Biochemist: What surface does this antibody Fv cover on its target, a GntR family transcriptional regulator from Microbacteriaceae? These are the sequences.

Target: MLIRLDYASSIGLAEQIAGAVRQSIRDGVLSAGEGLPAARALASVLGVNVHTVFRAYSLLRVAGVVEVRQGRGARVLPPPEELPKDVVDAIEALVRGAASRGVVRQQLIRYLEEMS

Starting design: VH: QVQLQQSDAELVKPGASVKISCKASGYTFTSYANHWAKQKPEQGLEWIGYINLSRGIIKYNEKFKGKATLTADKSSSTAYMQLNSLTSEDSAVYFCKRSDLDHWGQGTTLTVSS VL: DIQMTQSPASLSVSVGETVTITCRASENVVFHLAWYQQKQGKSPQLLVYAGVSLADGVPSRFSGSGSGTQYSLKINSLQSEDFGSYYCQHSYSSNRTFGGGTRLEIK

Predicted structure:
Amino acid sequence: MLIRLDYASSIGLAEQIAGAVRQSIRDGVLSAGEGLPAARALASVLGVNVHTVFRAYSLLRVAGVVEVRQGRGARVLPPPEELPKDVVDAIEALVRGAASRGVVRQQLIRYLEEMS
Amino acid sequence: QVQLQQSDAELVKPGASVKISCKASGYTFTSYANHWAKQKPEQGLEWIGYINLSRGIIKYNEKFKGKATLTADKSSSTAYMQLNSLTSEDSAVYFCKRSDLDHWGQGTTLTVSS
Amino acid sequence: DIQMTQSPASLSVSVGETVTITCRASENVVFHLAWYQQKQGKSPQLLVYAGVSLADGVPSRFSGSGSGTQYSLKINSLQSEDFGSYYCQHSYSSNRTFGGGTRLEIK
Repeated sequence: MLIRLDYASSIGLAEQIAGAVRQSIRDGVLSAGEGLPAARALASVLGVNVHTVFRAYSLLRVAGVVEVRQGRGARVLPPPEELPKDVVDAIEALVRGAASRGVVRQQLIRYLEEMS
Repeated sequence: QVQLQQSDAELVKPGASVKISCKASGYTFTSYANHWAKQKPEQGLEWIGYINLSRGIIKYNEKFKGKATLTADKSSSTAYMQLNSLTSEDSAVYFCKRSDLDHWGQGTTLTVSS
Repeated sequence: DIQMTQSPASLSVSVGETVTITCRASENVVFHLAWYQQKQGKSPQLLVYAGVSLADGVPSRFSGSGSGTQYSLKINSLQSEDFGSYYCQHSYSSNRTFGGGTRLEIK
């Protein structure tokens, strides 16, 4: 997993690390069940504060991309089950319709969370 | 309980082909990549390649391109490796394993003998 | 491709001794390194993943260490069931090369 940080970017370092992990999974470099380096080890290699890596792993954990094991670090979770095509089509229509009406994605996400 | 059950040992002649199976159970087959490795007697392990159905990716060790072909059948939860143009150098134990590294098949012994 | 050099190729040691096996990669693998144990006639079993993380169910006498291009597996207070072969493998790229192996024998 190659991680290149852009210190000039408006995107924070933790978000960049999380993005690199997601990209490695999309590219097949990381597969379900594979381990990520321990946060302190990765922080040393990247030359960043360890809390930056903790935050990156937390973003990935909250998003369901990795699980964090007691005292060890993170492992890649299997991808979520594919949604049925009719559900995917409805989501695409919703996102398109919301965008045309100036509704931001964060509002859509919040409504989905509240529906349960 | 995650289990990878490989097909039985094979005894084949040089020049033939063989197809080794690896049947998965106890988990969602398409969610993990399936890896293959070769181990000759008195020698170490060699990585052959992997198939990742969820990403649509098949990757080979360059040494095994043209020798090995990786496939999988979602409906039977079975990964396959075909070995072509067999020679005595292909005599080995072949393992399948899940991408999480914890789960290996029991191995399939291939003997190529005239 | 990343080359993996594992040493020593074999060791003859007694129960209760401490053993260290090393694996050197031709490139920085950034802790994308695993250690396996293989007993005669059996499949390999994972000991250490991500360079330093102990796999579930592995006794605490095993530990992984290292960084960059050099990683080590340490076995403290060797037990009779620890004899067998040991392999490292990198997973830094899509190419997943194994080390040459270390045979650990009683004596």

Structural biologist: It covers the target's loop from G28 to A38, the neighbouring helical residues A41 and V45, the N-terminus, strand residues R69 and R72, and the region around P78. Numbering is sequential along each chain. All structures and outcomes here are computed predictions, with no measured affinities behind them.

Biochemist: VH S99, in CDR-H3, hydrogen-bonds to the backbone of target A32. What does VH S99->W do?

Structural biologist: It is predicted to be very harmful, and the model cannot place the antibody reliably. Tryptophan lacks serine's hydroxyl and is probably too large to sit so close to the target backbone.

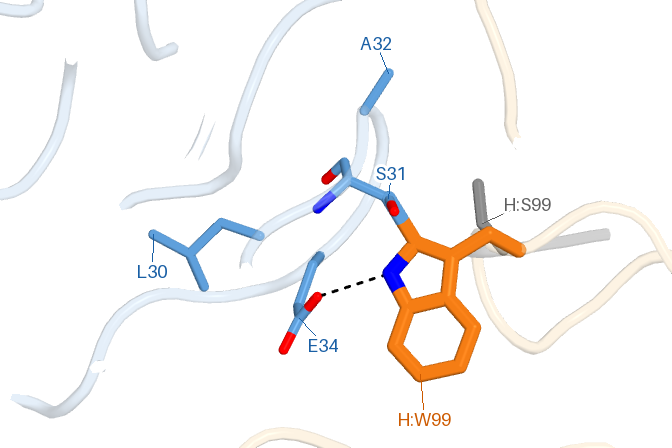
VH S99->W near target S31, A32 and E34, with the old side chain gray, the new one orange and target residues blue. Each close-up shows one of several predicted models, with close polar atoms joined by dashes; only those that persist from model to model count as bonds in the text.

Biochemist: VL V30, in CDR-L1, rests against target V45. How about VL V30->I?

Structural biologist: The variant is about as likely to bind as the parent sequence, by the model. Isoleucine keeps the V45 contact, and its extra carbon apparently adds little. Valine stays.

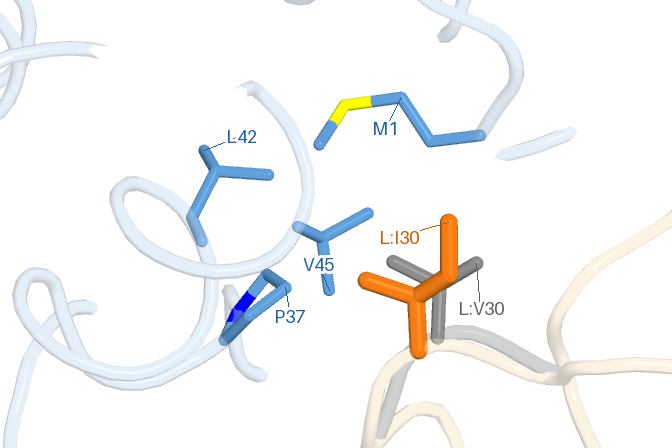
VL V30->I beside target P37, L42 and V45.

Biochemist: Next door, VL F31 lies on target P37, A41 and V45. And VL F31->L?

Structural biologist: That is expected to help, and it enters the parent sequence. Leucine touches the same residues, while VH Y32 gains contact with target G33 and VL Y92 with target L2. A smaller, more flexible hydrophobic side chain may let the antibody settle closer.

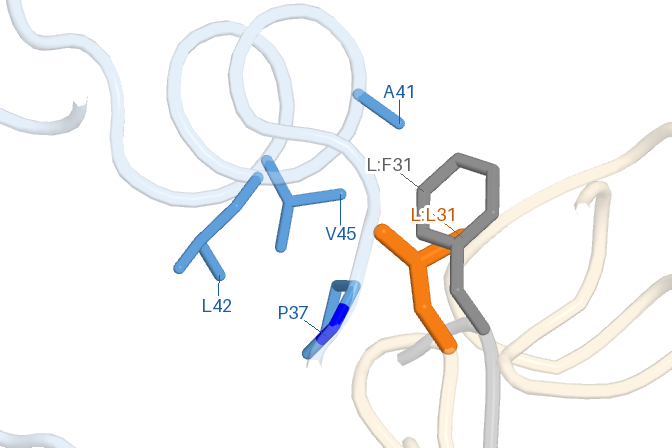
VL F31->L with target P37, A41 and V45.

Biochemist: In CDR-H2, VH I57 contacts target D27. What happens with VH I57->Y?

Structural biologist: The change is predicted to be harmful, so isoleucine remains. Tyrosine touches target G28 as well as D27, so the contacts alone don't account for the setback.

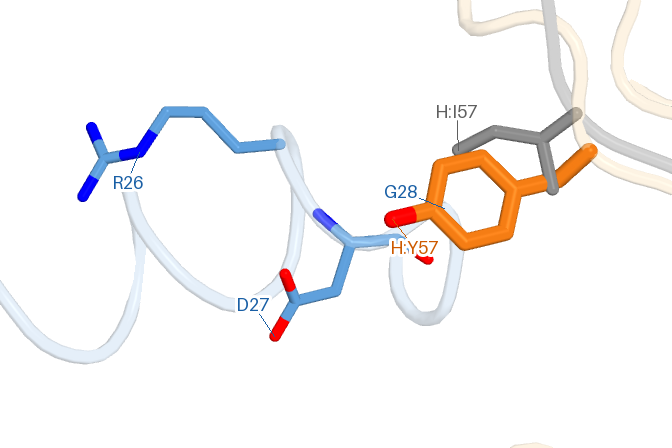
VH I57->Y next to target R26, D27 and G28.

Biochemist: VH R55, in the same loop, grazes target I25 and R26. What about VH R55->E?

Structural biologist: It is expected to hurt badly and is dropped. Glutamate grazes the same residues, and the backbone of VL L54 gains a hydrogen bond to target R72. Reversing the charge may be unfavorable with acidic target D27 close in sequence, but no lost contact shows this.

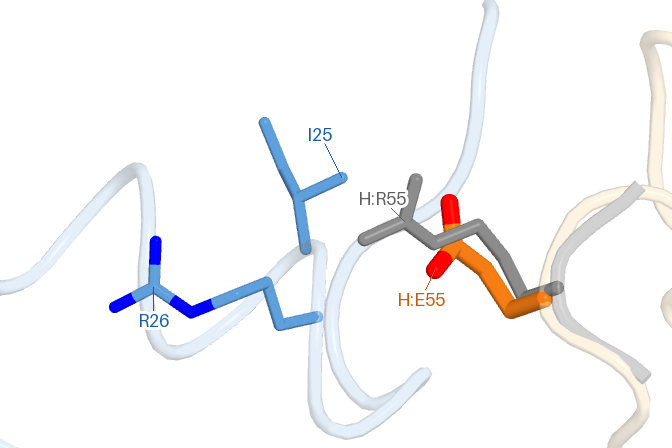
VH R55->E near target I25 and R26.

Biochemist: VH Y32, in CDR-H1, lies against target A32, G33 and P78, and VH N52 brushes target S31. Suppose we combine VH Y32->T and VH N52->H?

Structural biologist: By the model, that variant is far less likely to bind, and it has no dependable structure. Threonine probably cannot cover what the ring did, and histidine may crowd the loop. Either could be responsible.

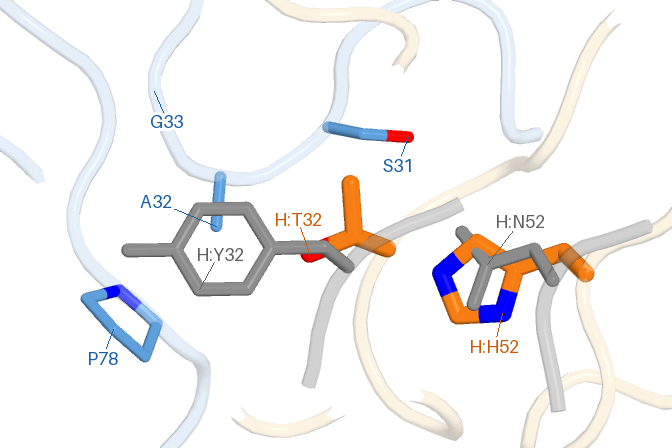
VH Y32->T and VH N52->H with target S31, A32, G33 and P78.

Biochemist: In CDR-L3, VL Y92 contacts target M1 and L2, with a backbone-to-backbone hydrogen bond to M1. VL S93 skims target V29. How do VL Y92->F and VL S93->T fare together?

Structural biologist: The pair is predicted to be helpful, and both are carried forward. Their own contacts persist, although VH Y32 loses target G33 and VL Y49 loses a hydrogen bond to the target R72 backbone. Phenylalanine may suit the nonpolar side chains of M1 and L2, and a backbone bond needs no hydroxyl. The threonine could equally contribute.

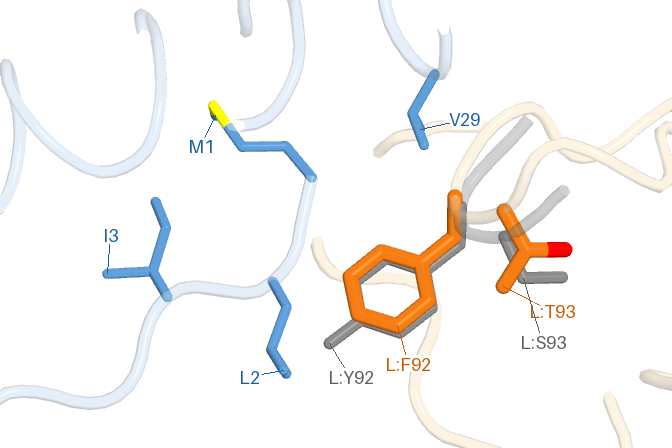
VL Y92->F and VL S93->T by target M1, L2 and V29.

Biochemist: VH Y32 now rests on target A32 and P78. What does VH Y32->F do?

Structural biologist: It is predicted to be harmless, with no clear gain, so tyrosine stays. Phenylalanine keeps those contacts, suggesting that the ring does the work and the hydroxyl is dispensable.

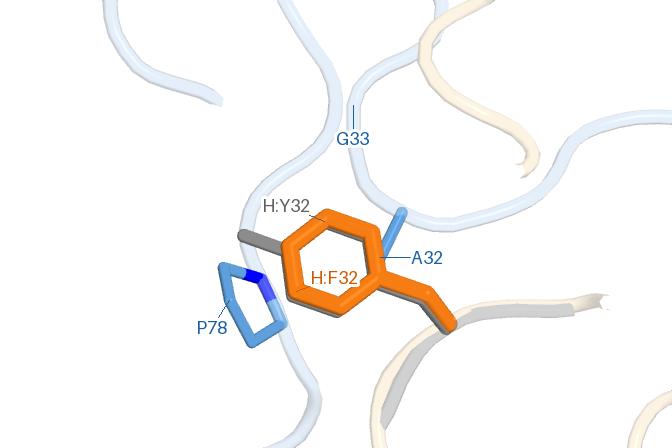
VH Y32->F against target A32, G33 and P78.

Biochemist: Take VH Y32->R, VL Y49->V and VL D56->E. Besides VH Y32 on target A32 and P78, framework residue VL Y49 covers target G35, and VL D56 forms a salt bridge with target R69.

Structural biologist: Together they are expected to hurt a great deal, and no trustworthy complex emerges. Glutamate preserves the charge, so I suspect the lost rings, since flat side chains suit glycine, alanine and proline surfaces. The effects can't be separated, though.

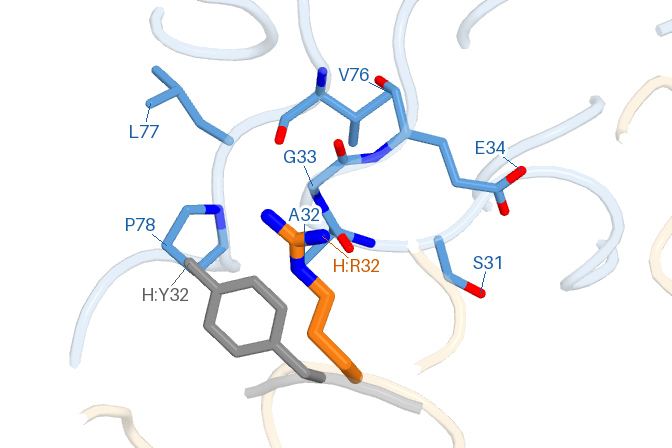
VH Y32->R, overlaid on the parent sequence's pose, near target A32, G33, E34 and P78.

Biochemist: What about VH S31->K, VH Y32->E and VH R55->Y? The serine lightly touches target A32, P78 and P79, the tyrosine sits on A32 and P78, and the arginine now leans on target I25.

Structural biologist: This variant is much less likely to bind, by the model, and its placement is uncertain. It puts charges against a largely nonpolar patch and removes the positive charge at VH 55. Any of these might be costly.

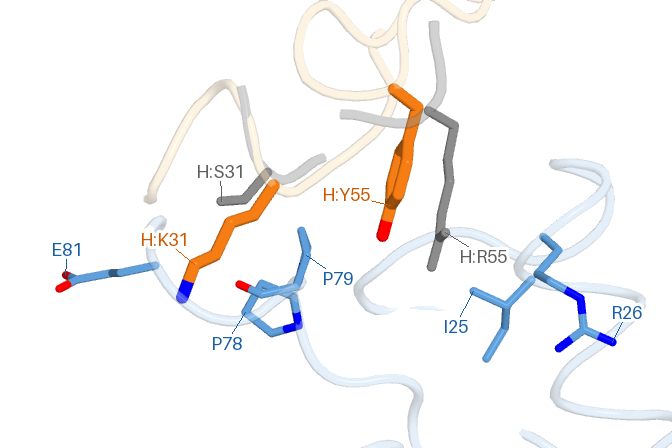
VH R55->Y and VH S31->K, overlaid on the parent sequence's pose, with target I25, R26, P78 and P79.

Biochemist: And VH R55->K alone, where arginine meets target I25?

Structural biologist: The model expects it neither to help nor to hurt, and the parent sequence is unchanged. Lysine still lies against I25. Both residues offer a long aliphatic stem and a positive tip, which may be all this position needs.

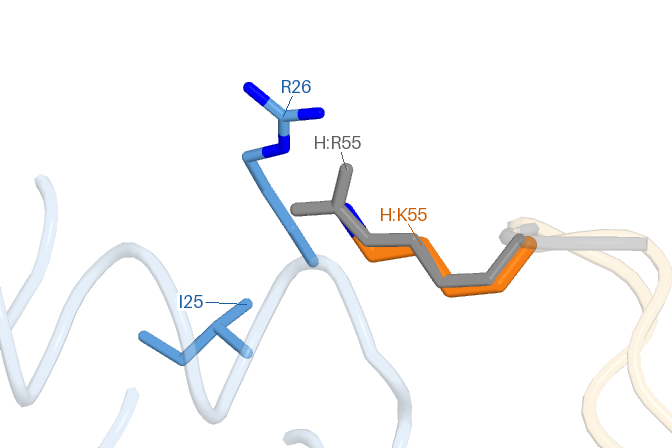
VH R55->K beside target I25 and R26.

Biochemist: Now VH I57->Y with VL V52->F and VL S94->N. The old residues make only glancing contacts: VH I57 with target R26, D27 and G28, VL V52 with target A41, and VL S94 with target G28 and V29.

Structural biologist: The combination is predicted to be very harmful. Yet tyrosine presses on R26 through G28 and hydrogen-bonds to the R26 and D27 backbone, phenylalanine meets A41, and asparagine meets V29. VH R55 does lose target I25, so the added bulk may shift the fit. The tyrosine was unfavorable alone too, but needn't explain the whole drop.

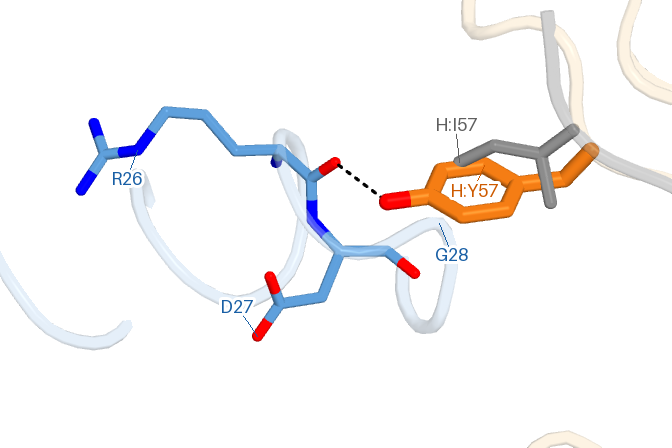
VH I57->Y with target R26, D27 and G28.

Biochemist: How about VH Y32->D, VH S54->T and VL Y49->T? The tyrosines cover target A32 and P78, and G35, respectively, while the serine just reaches target P79.

Structural biologist: Those changes are expected to hurt severely, leaving no reliable binding geometry. Small polar residues probably replace the rings poorly, though no single change is isolated.

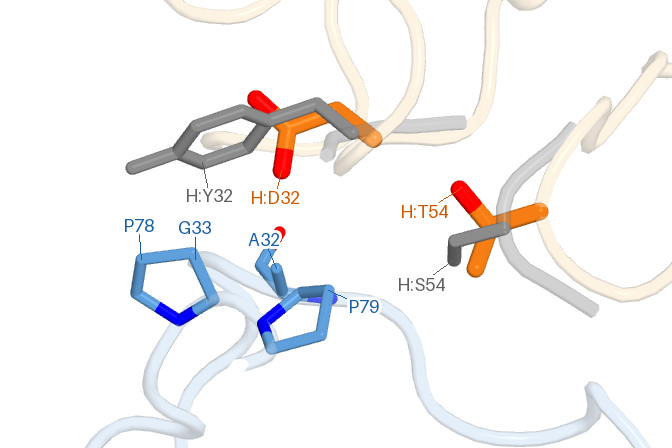
VH Y32->D and VH S54->T near target A32, G33, P78 and P79.

Biochemist: VL L54 and VL A55 have no consistent target contact. VL R96 hydrogen-bonds to the backbone of target V29 and forms a salt bridge with target E34. What of VL L54->R, VL A55->V and VL R96->T?

Structural biologist: Binding is far less likely, by the model, which settles on no convincing arrangement. Threonine has neither arginine's reach nor its charge, making that change the natural suspect. The others could also disturb CDR-L2.

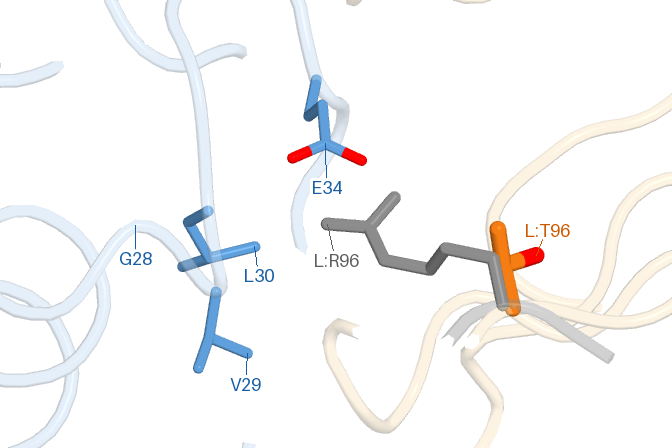
VL R96->T by target G28, V29 and E34.

Biochemist: Consider VH R55->K with VL G51->A and VL V52->T. The arginine contacts target I25, the glycine has no regular partner, and the valine skims target A41.

Structural biologist: This set is predicted to be helpful, and all of it is kept. Lysine holds I25, alanine stays off the target, and threonine grazes target A38. Since lysine alone made little difference, the gain probably involves the VL changes. Alanine might stiffen CDR-L2 and threonine might suit an exposed edge, but the contacts don't settle it.

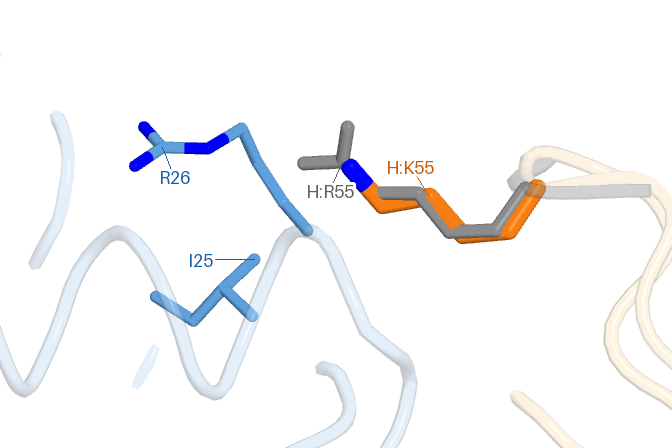
VH R55->K near target I25 and R26.

Biochemist: Which design comes out best overall?

Structural biologist: That last variant, carrying VH R55->K and VL F31->L, G51->A, V52->T, Y92->F and S93->T. By the model, it is far more likely to bind than the starting design, and its interface is confidently predicted.

Final design: VH: QVQLQQSDAELVKPGASVKISCKASGYTFTSYANHWAKQKPEQGLEWIGYINLSKGIIKYNEKFKGKATLTADKSSSTAYMQLNSLTSEDSAVYFCKRSDLDHWGQGTTLTVSS VL: DIQMTQSPASLSVSVGETVTITCRASENVVLHLAWYQQKQGKSPQLLVYAATSLADGVPSRFSGSGSGTQYSLKINSLQSEDFGSYYCQHSFTSNRTFGGGTRLEIK

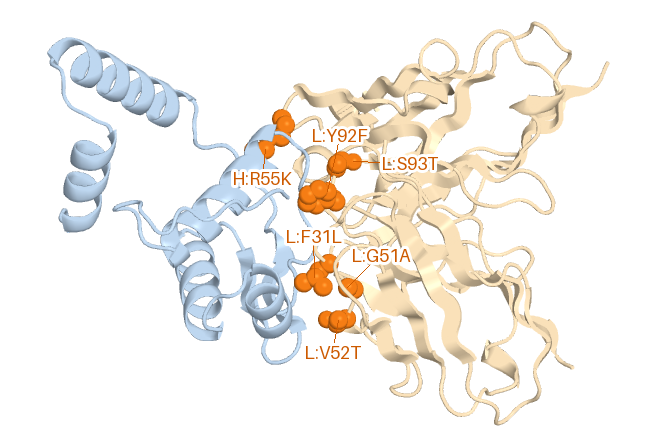
The whole final complex, with the target pale blue, the binder pale orange and side chains that differ from the start as orange spheres.

Biochemist: So what does this target want from a binder?

Structural biologist: The predictions favor polar anchors along its central loop: small VH S99 at the backbone of target A32, VH Y50 at the backbone of G28, and positive VL R96 at V29 and E34. Acidic VL D56 pairs with target R72 in the final model.

Around those, they favor leucine at VL 31 on target P37, A41 and V45, and rings at VH 32 on target A32 and P78, VL 49 on target G35, and VL 92 on target M1 and L2. Arginine or lysine suits VH 55, beside target I25.

They argue against tryptophan at VH 99, tyrosine at VH 57 and glutamate at VH 55. Giving up the rings at VH 32 and VL 49, or the arginine at VL 96, also looks risky, although that evidence comes only from combined changes. Here the predictions favor modest adjustments that preserve the anchors over extra bulk that merely adds contacts.